User: How can a small protein grip a site made of an exposed strand, neighboring helices and a mix of charged and greasy side chains? The target is shikimate kinase, and the binder is a 63-residue minibinder.

Target sequence: MSKILLGFMGAGKTTVGRLLDPNFHDMDELIVNQIGMSINDFFAQEGEEAFRKIETATLESLLANQAKIISPGGGIVVNPHNRDLLEKNPYNIYLRVDFDTLYKRIENDLAMQRPLYLNNTREEFKKIFEARLPIYEKIATHIIDVAGKTPEEIAEIIRCL

Starting binder: MKEYLEPKFLLSEKGDKVILHFIYAYKKDNGKKYYQILSAIVKNKEDYNKKKEEFLKEFEKLK

This is the structural model for those sequences.
Amino acid sequence: MSKILLGFMGAGKTTVGRLLDPNFHDMDELIVNQIGMSINDFFAQEGEEAFRKIETATLESLLANQAKIISPGGGIVVNPHNRDLLEKNPYNIYLRVDFDTLYKRIENDLAMQRPLYLNNTREEFKKIFEARLPIYEKIATHIIDVAGKTPEEIAEIIRCL
Amino acid sequence: MKEYLEPKFLLSEKGDKVILHFIYAYKKDNGKKYYQILSAIVKNKEDYNKKKEEFLKEFEKLK
């Protein structure tokens, strides 16, 4: 059964995913490799609806192939069909972090500064964060508060599931 | 209401250090499981047994 890592990118999904599976790839990375351009450029060129269809197809493929670890982009919950797919999975692991901690991590690490951070003020990003929280909470089957834990500790918890 | 589940002890290595992990979870009325971990560097067998006892005491305070 696939283990799905949910949460914002500052929550540690990539680091934890790499610890759990040496063949780990972030879903956004897989999509970028498939489409041959940045997600922002693809939105501008083909539209968000086209991207969400590719995102859904990628999620379905990973689930069908029983990928060990799946790490969807933060926007995976936007499309209700994706929420339905996730809710069927018994291992939806939410890496939960408070906004202030998350934002500080993103500010201090250029690799984490993706379009959601770059295109929004702190207050705008906070509103998006707050809007997604209840959706993540609903979909999650397993919750790990990441504050005070190392990526290695989080990985050890997930290995036990 | 919290229902605590059976905890686990695990050992890992980081460099020349051995780390004891104590993993536990509780389930809330919403059906979701919330995970916690306590970790300590273990120097020898006596320290290992002492750390295990300390983690179990901490866990029993929660139940």
């Amino acid at each position: 059964m696939s283990k799905i890592l949910l949460g914002f990118m500052g929550a540690g999904k990539t680091t934890v995913g790499r610890l759990l599976d040496p063949n780990f790839h972030d879903m956004d990375e897989l999509i970028v490799n498939q489409i041959g351009m940045s997600i922002n450029d693809f939105f501008a060129q083909e539209g968000e609806e086209a991207f969400r269809k590719i995102e859904t197809a990628t999620l379905e493929s990973l689930l069908a192939n029983q990928a060990k670890i799946i790490s969807p982009g933060g926007g995976i919950v936007v499309n209700p069909h994706n929420r339905d797919l996730l809710e069927k999975n018994p291992y939806n692991i939410y890496l939960r972090v408070d906004f202030d901690t998350l934002y500080k991590r993103i500010e201090n690490d250029l690799a984490m500064q993706r379009p959601l951070y770059l295109n929004n003020t702190r207050e705008e990003f906070k509103k998006i964060f707050e809007a997604r929280l209840p959706i993540y909470e609903k979909i999650a089957t397993h919750i790990i508060d990441v504050a005070g834990k190392t990526p290695e500790e989080i990985a050890e918890i997930i290995r036990c599931l | 209401m919290k229902e605590y589940l059976e905890p686990k002890f695990l050992l890992s290595e980081k460099g020349d250090k051995v780390i004891l992990h104590f993993i536990y979870a509780y389930k809330k009325d919403n059906g979701k499981k919330y995970y916690q971990i306590l970790s300590a560097i273990v120097k020898n067998k006596e320290d290992y047994n002492k750390k295990k006892e300390e983690f179990l005491k901490e866990f029993e305070k929660l139940k």

Model: It has to replace the water around those polar groups with suitable partners while covering the greasy ones. The structures and binding effects here all come from computational models, with nothing measured.

At the start, the binder's third strand pairs with the target's backbone at T141 and I143, while its side chains reach the target helix carrying E153 and I157. Any residue numbered above 63 belongs to the target. Each step is compared with the reference, the best design so far.

User: The first step is Q36D. Binder Q36, on the third strand, hydrogen-bonds to target K149. What's the predicted verdict on binding?

Model: Favorable: stronger binding is predicted. D36 forms a salt bridge with K149, and a full negative charge probably suits that lysine better than a neutral amide does. This becomes the reference.

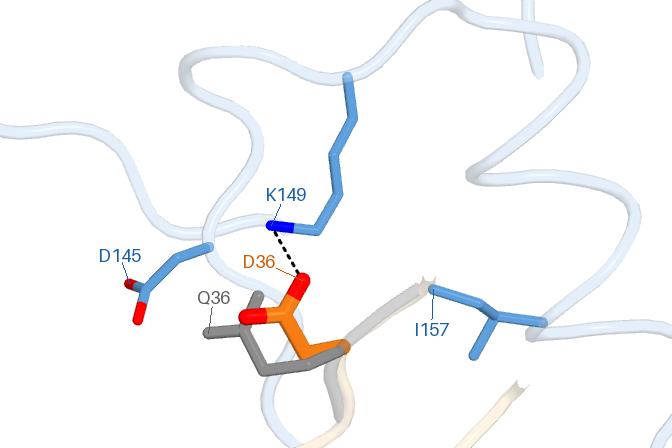
Q36D near target D145, K149 and I157, with the old side chain gray, the new one orange and target residues blue. In every panel, a dashed line is a polar contact in that particular model; the description keeps to bonds found in a majority of the models.

User: D47, in the binder's helix, has no lasting contact with the target. Is D47E likely to reinforce the interaction?

Model: No, it is likely left as is. E47 keeps the charge and makes no regular contact either. The reference stays.

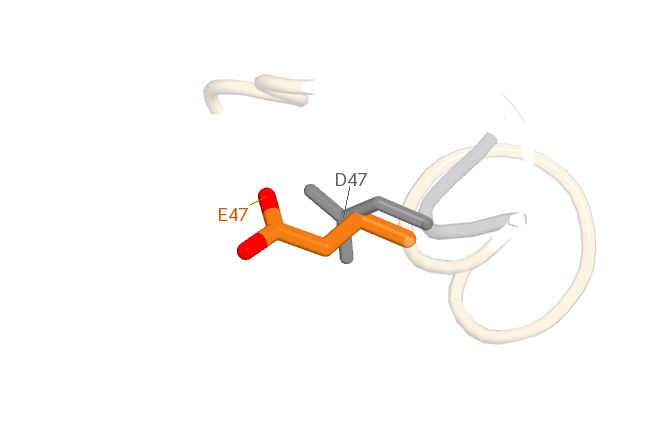
D47E, with no target residue near enough to draw.

User: Binder K32, on the third strand, hydrogen-bonds to the backbone of target E137, K138 and A140 and rests against I143. Could K32R give a tighter hold?

Model: No, a looser hold is predicted, so K32 stays. Arginine keeps those contacts and also leans on K138, so the contacts alone don't explain the loss. Lysine's compact ammonium group may fit this cluster of carbonyls better than a broad, flat guanidinium.

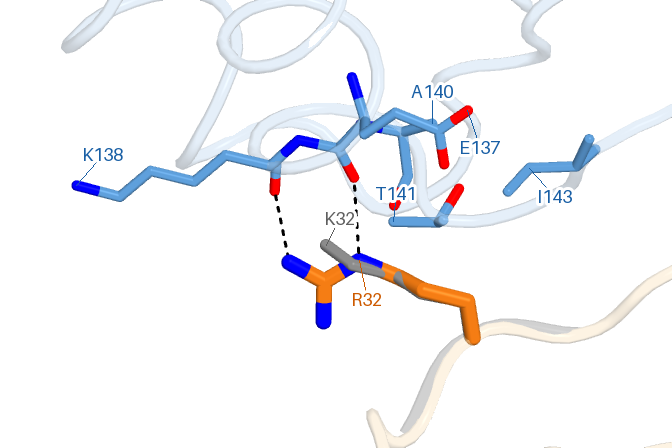
K32R with target E137, K138, A140, T141 and I143.

User: Is I23Y/K32W likely to strengthen binding? I23, on the binder's second strand, lies against target E156 and I157, and K32 has those backbone bonds.

Model: No, it is predicted to weaken it greatly, and both mutations are dropped. The model finds no reliable placement for the binder. Tryptophan cannot reproduce lysine's charged tip, and tyrosine may crowd the target helix, but this step cannot separate their effects.

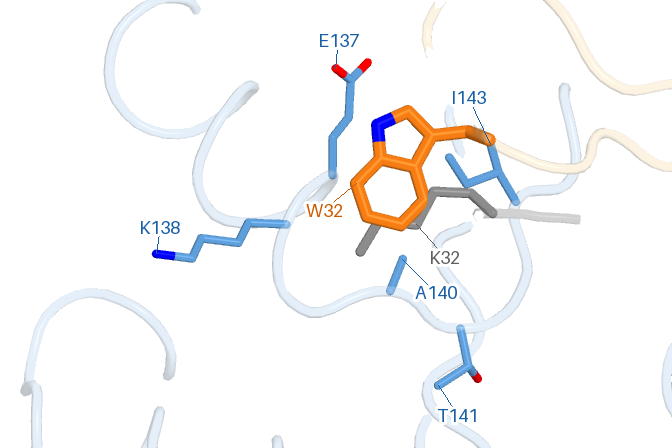
K32W with target E137, K138, A140, T141 and I143.

User: In the reference, K14 on the binder's first strand forms a salt bridge with target E152. Does K14Y lose or gain affinity?

Model: It loses predicted affinity, so K14 stays. Tyrosine still touches E152, but the salt bridge is gone. A ring against a carboxylate is probably a poor substitute for an opposite charge.

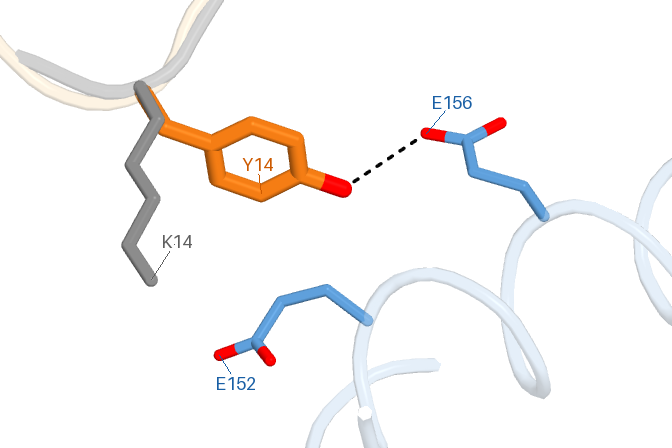
K14Y with target E152 and E156.

User: Report the expected outcome of K33I. Binder K33 pairs backbone to backbone with target T141 and I143.

Model: Likely impaired relative to the reference, which stays. I33 preserves the pairing and rests on target H142, so no lost contact accounts for it. This position may be exposed enough to prefer a polar side chain.

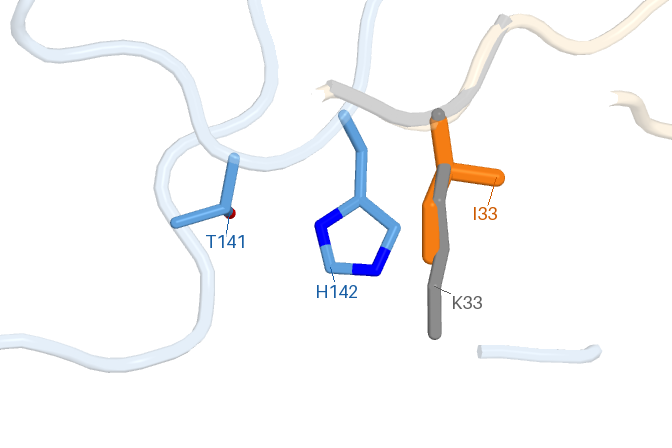
K33I with target T141 and H142.

User: What's the predicted verdict on K32Y, at the binder lysine that bonds to the backbone of target E137, K138 and A140?

Model: Very unfavorable: much weaker binding is predicted, with no dependable docked arrangement. K32 is kept. Replacing it is enough by itself to unsettle the modelled complex, which suggests that its ammonium group is an anchor a ring cannot stand in for.

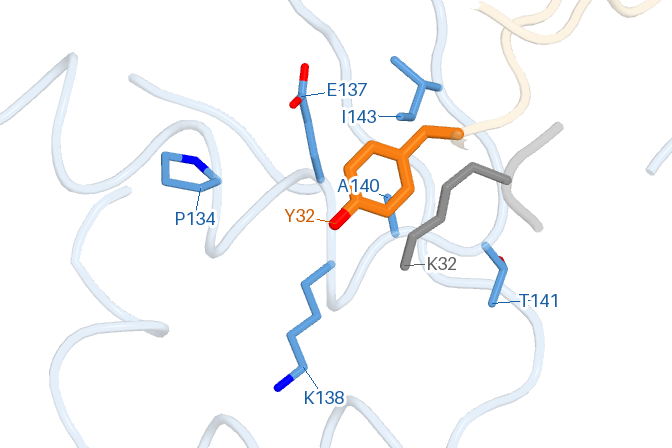
K32Y with target P134, E137, K138, A140, T141 and I143.

User: Is Y35S/Y48K likely to reinforce the interaction? Binder Y35 pairs with the backbone of target I143 and covers H142, I157 and L161. Y48, in the binder's helix, makes no consistent contact.

Model: Yes, likely reinforced, and the pair enters the reference. S35 keeps the backbone pairing but gives up the ring's packing, K48 stays clear of the target, and K32 no longer touches I143. Those contacts don't explain a gain. A smaller residue may let the strands settle together, or K48 may help the binder's fold, but neither mutation can be credited alone.

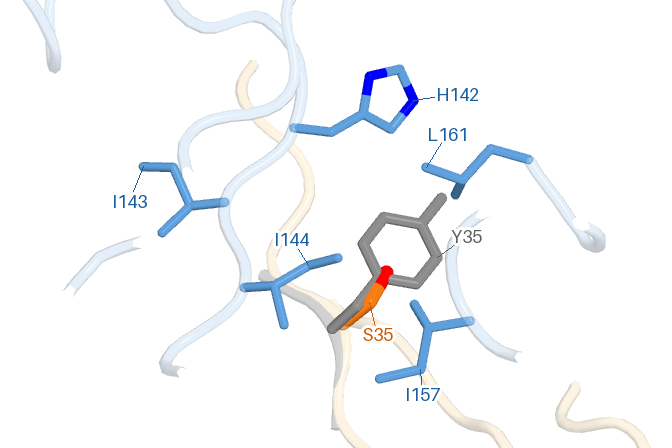
Y35S with target H142, I143, I144, I157 and L161.

User: Could L10T/E13K give a tighter hold? Both sit on the binder's first strand, where L10 only grazes target E156 and C160, and E13 has no persistent partner.

Model: Yes, a tighter hold is predicted, and both are carried forward. T10 hydrogen-bonds to E156, while binder I23 gains contact with C160 and K32 with E137. K13 finds no steady partner, though reversing that charge could suit this acidic face of the target. The new hydrogen bond is a plausible contributor, but the two effects are not separated.

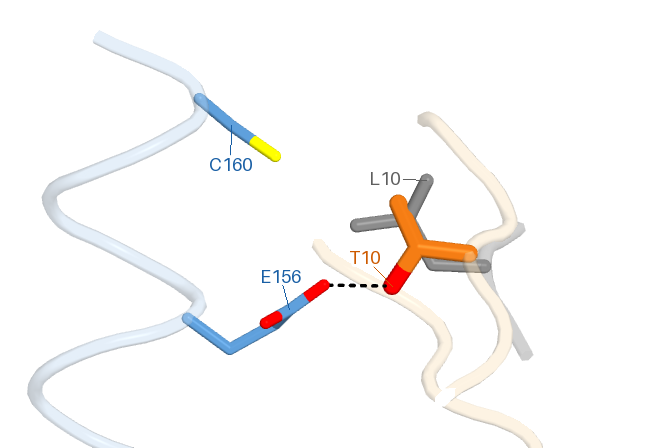
L10T with target E156 and C160.

User: Is K8V/D36W likely to strengthen binding? K8, on the binder's first strand, touches target C160 and hydrogen-bonds to its backbone. D36 has the salt bridge with K149.

Model: No, it probably weakens it sharply, and the reference stays. The modelled binder no longer settles into a trustworthy position. Valine cannot make K8's side-chain hydrogen bond, and tryptophan removes D36's charge while adding bulk. Either or both could be responsible.

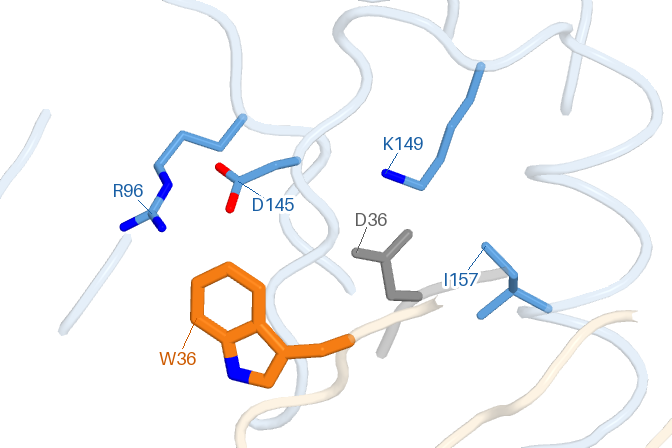
D36W with target R96, D145, K149 and I157.

User: Does K33L/Y34L lose or gain affinity? Besides its strand pairing, binder K33 now touches target H142, and Y34 lies on I143.

Model: It loses predicted affinity and is set aside. The leucines keep those contacts, but binder K32 loses its packing on E137, and binder K28 comes near target R96, a like charge. That repulsion may contribute, as may a greasy residue at 33 or the missing ring at 34.

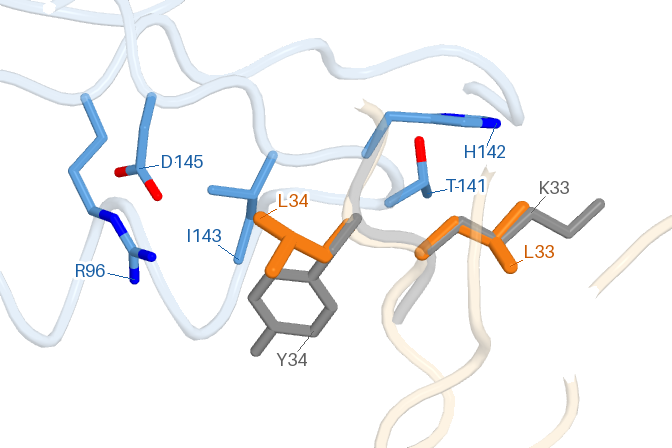
K33L/Y34L with target R96, T141, H142, I143 and D145.

User: Report the expected outcome of H21N/F59Y. H21, on the binder's second strand, rests against target E156, and F59, in its helix, has no regular target contact.

Model: Likely comparable to the reference, which is retained. N21 still touches E156, and Y59 stays out of the interface. K32 loses its packing on E137 and K138 but keeps its hydrogen bonds, which may be what matters more.

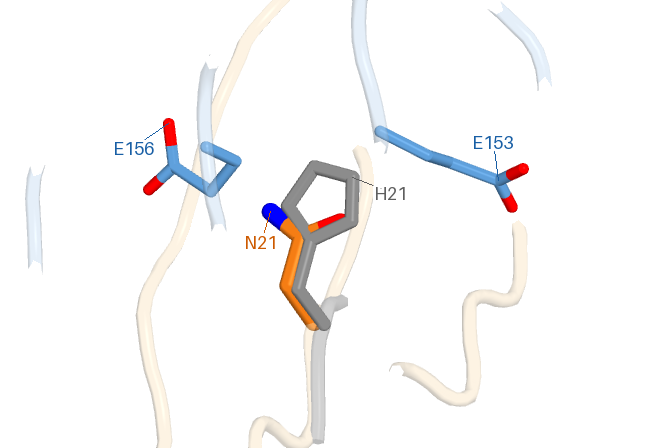
H21N with target E153 and E156.

User: What's the predicted verdict on K33E/Y34F? Again, binder K33 pairs with the target strand and touches H142, while Y34 covers I143.

Model: Indifferent: no real change is predicted, and the reference stands. Both new residues keep the old contacts. Unless the effects cancel, position 33 accepts either charge and position 34 can spare its hydroxyl. K32 loses its packing on E137 here too, so that loss probably doesn't explain the leucine result.

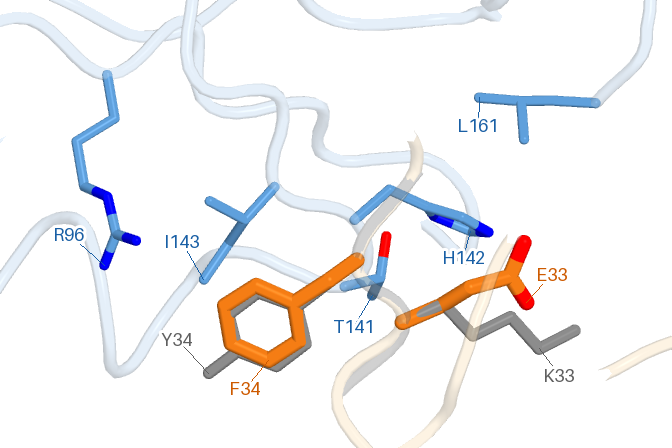
K33E/Y34F with target R96, T141, H142, I143 and L161.

User: Is Y34V/S35T likely to reinforce the interaction? Binder Y34 rests on target I143, and S35 pairs with that residue's backbone.

Model: No, likely undermined, so neither is kept. Those contacts persist and T35 also reaches I157, but binder K28 again approaches target R96. Both variants without a ring at 34 show this approach, so the ring may help keep the like charges apart. An effect of T35 cannot be excluded.

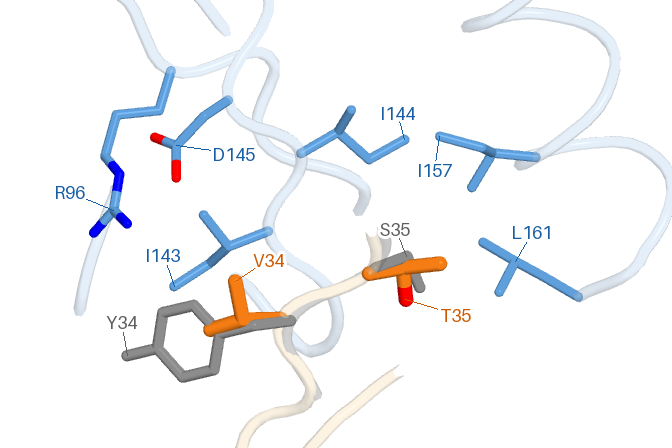
Y34V/S35T with target R96, I143, I144, D145, I157 and L161.

User: Could K32R/I37R give a tighter hold? Binder K32 bonds to the target backbone at E137, K138 and A140. I37, further along the third strand, nestles among K149, E153, E156 and I157.

Model: No, a far looser hold is predicted, with no credible bound arrangement, and the reference stays. K32R alone was milder in an earlier reference, which suggests that I37R adds damage. Despite the nearby glutamates, arginine would put a long, charged side chain into a snug spot beside K149 and I157.

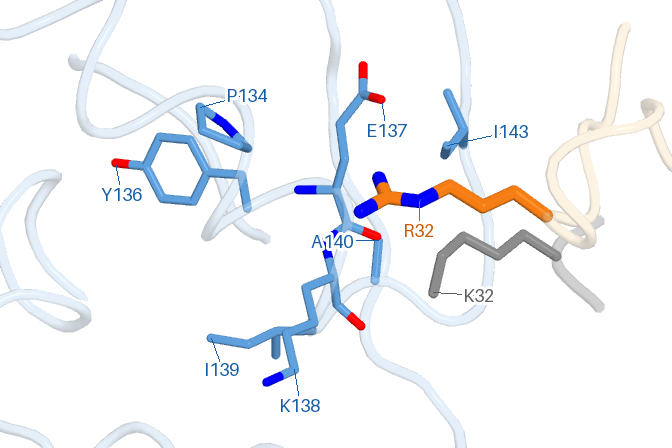
K32R, with the variant laid onto the earlier design's pose, near target P134, Y136, E137, K138, I139, A140 and I143.

User: Is H21N alone likely to strengthen binding, given that binder H21 touches target E156?

Model: No, it is probably neutral, and H21 stays. Asparagine keeps that contact, and K32's lost packing on E137 again carries no evident cost. The histidine ring seems dispensable.

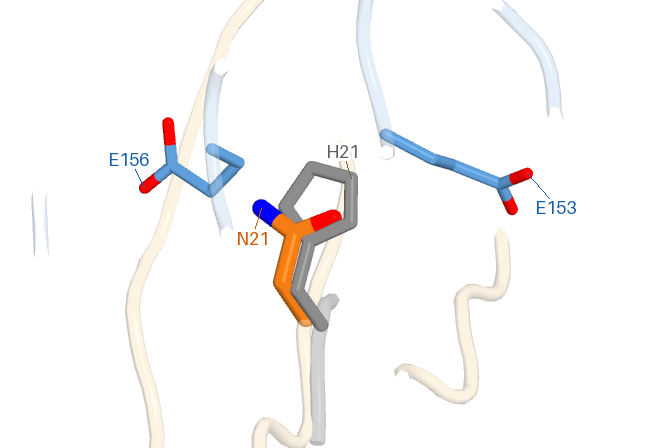
H21N with target E153 and E156.

User: Which design comes out best, and what does this target want?

Model: The best carries L10T/E13K/Y35S/Q36D/Y48K. It is predicted to bind far better than the start, and its interface is modelled with confidence.

Final binder: MKEYLEPKFTLSKKGDKVILHFIYAYKKDNGKKYSDILSAIVKNKEDKNKKKEEFLKEFEKLK

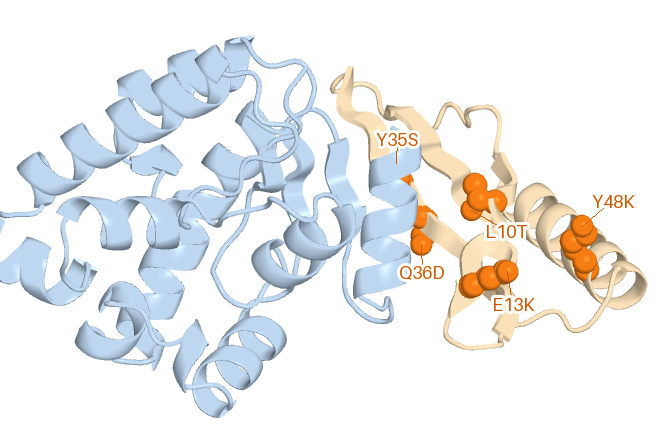
The final complex, with the target pale blue, the binder pale orange and the side chains that differ from the start as orange spheres.

The predictions favor a binder strand that pairs with target T141 and I143 through positions 33 and 35, flanked by well-matched charges: lysine at 32 for the backbone carbonyls of E137, K138 and A140, and aspartate at 36 for K149. Lysine at 14 is also preferred to tyrosine near E152, although that salt bridge is not among the final model's main contacts.

With less certainty, since the evidence comes largely from paired mutations, they favor a polar residue at 33, an aromatic ring at 34 over I143, serine at 35, and isoleucines at 23 and 37 against I157. The same caution applies to threonine at 10 for E156 and lysine at 8 for the C160 backbone. Positions 21, 47 and 59 tolerate the modest changes tried.

They disfavor arginine or a ring at 32, greasy side chains at 33 and, tentatively, bulky replacements at 23, 36 and 37 or changes that bring binder K28 toward target R96.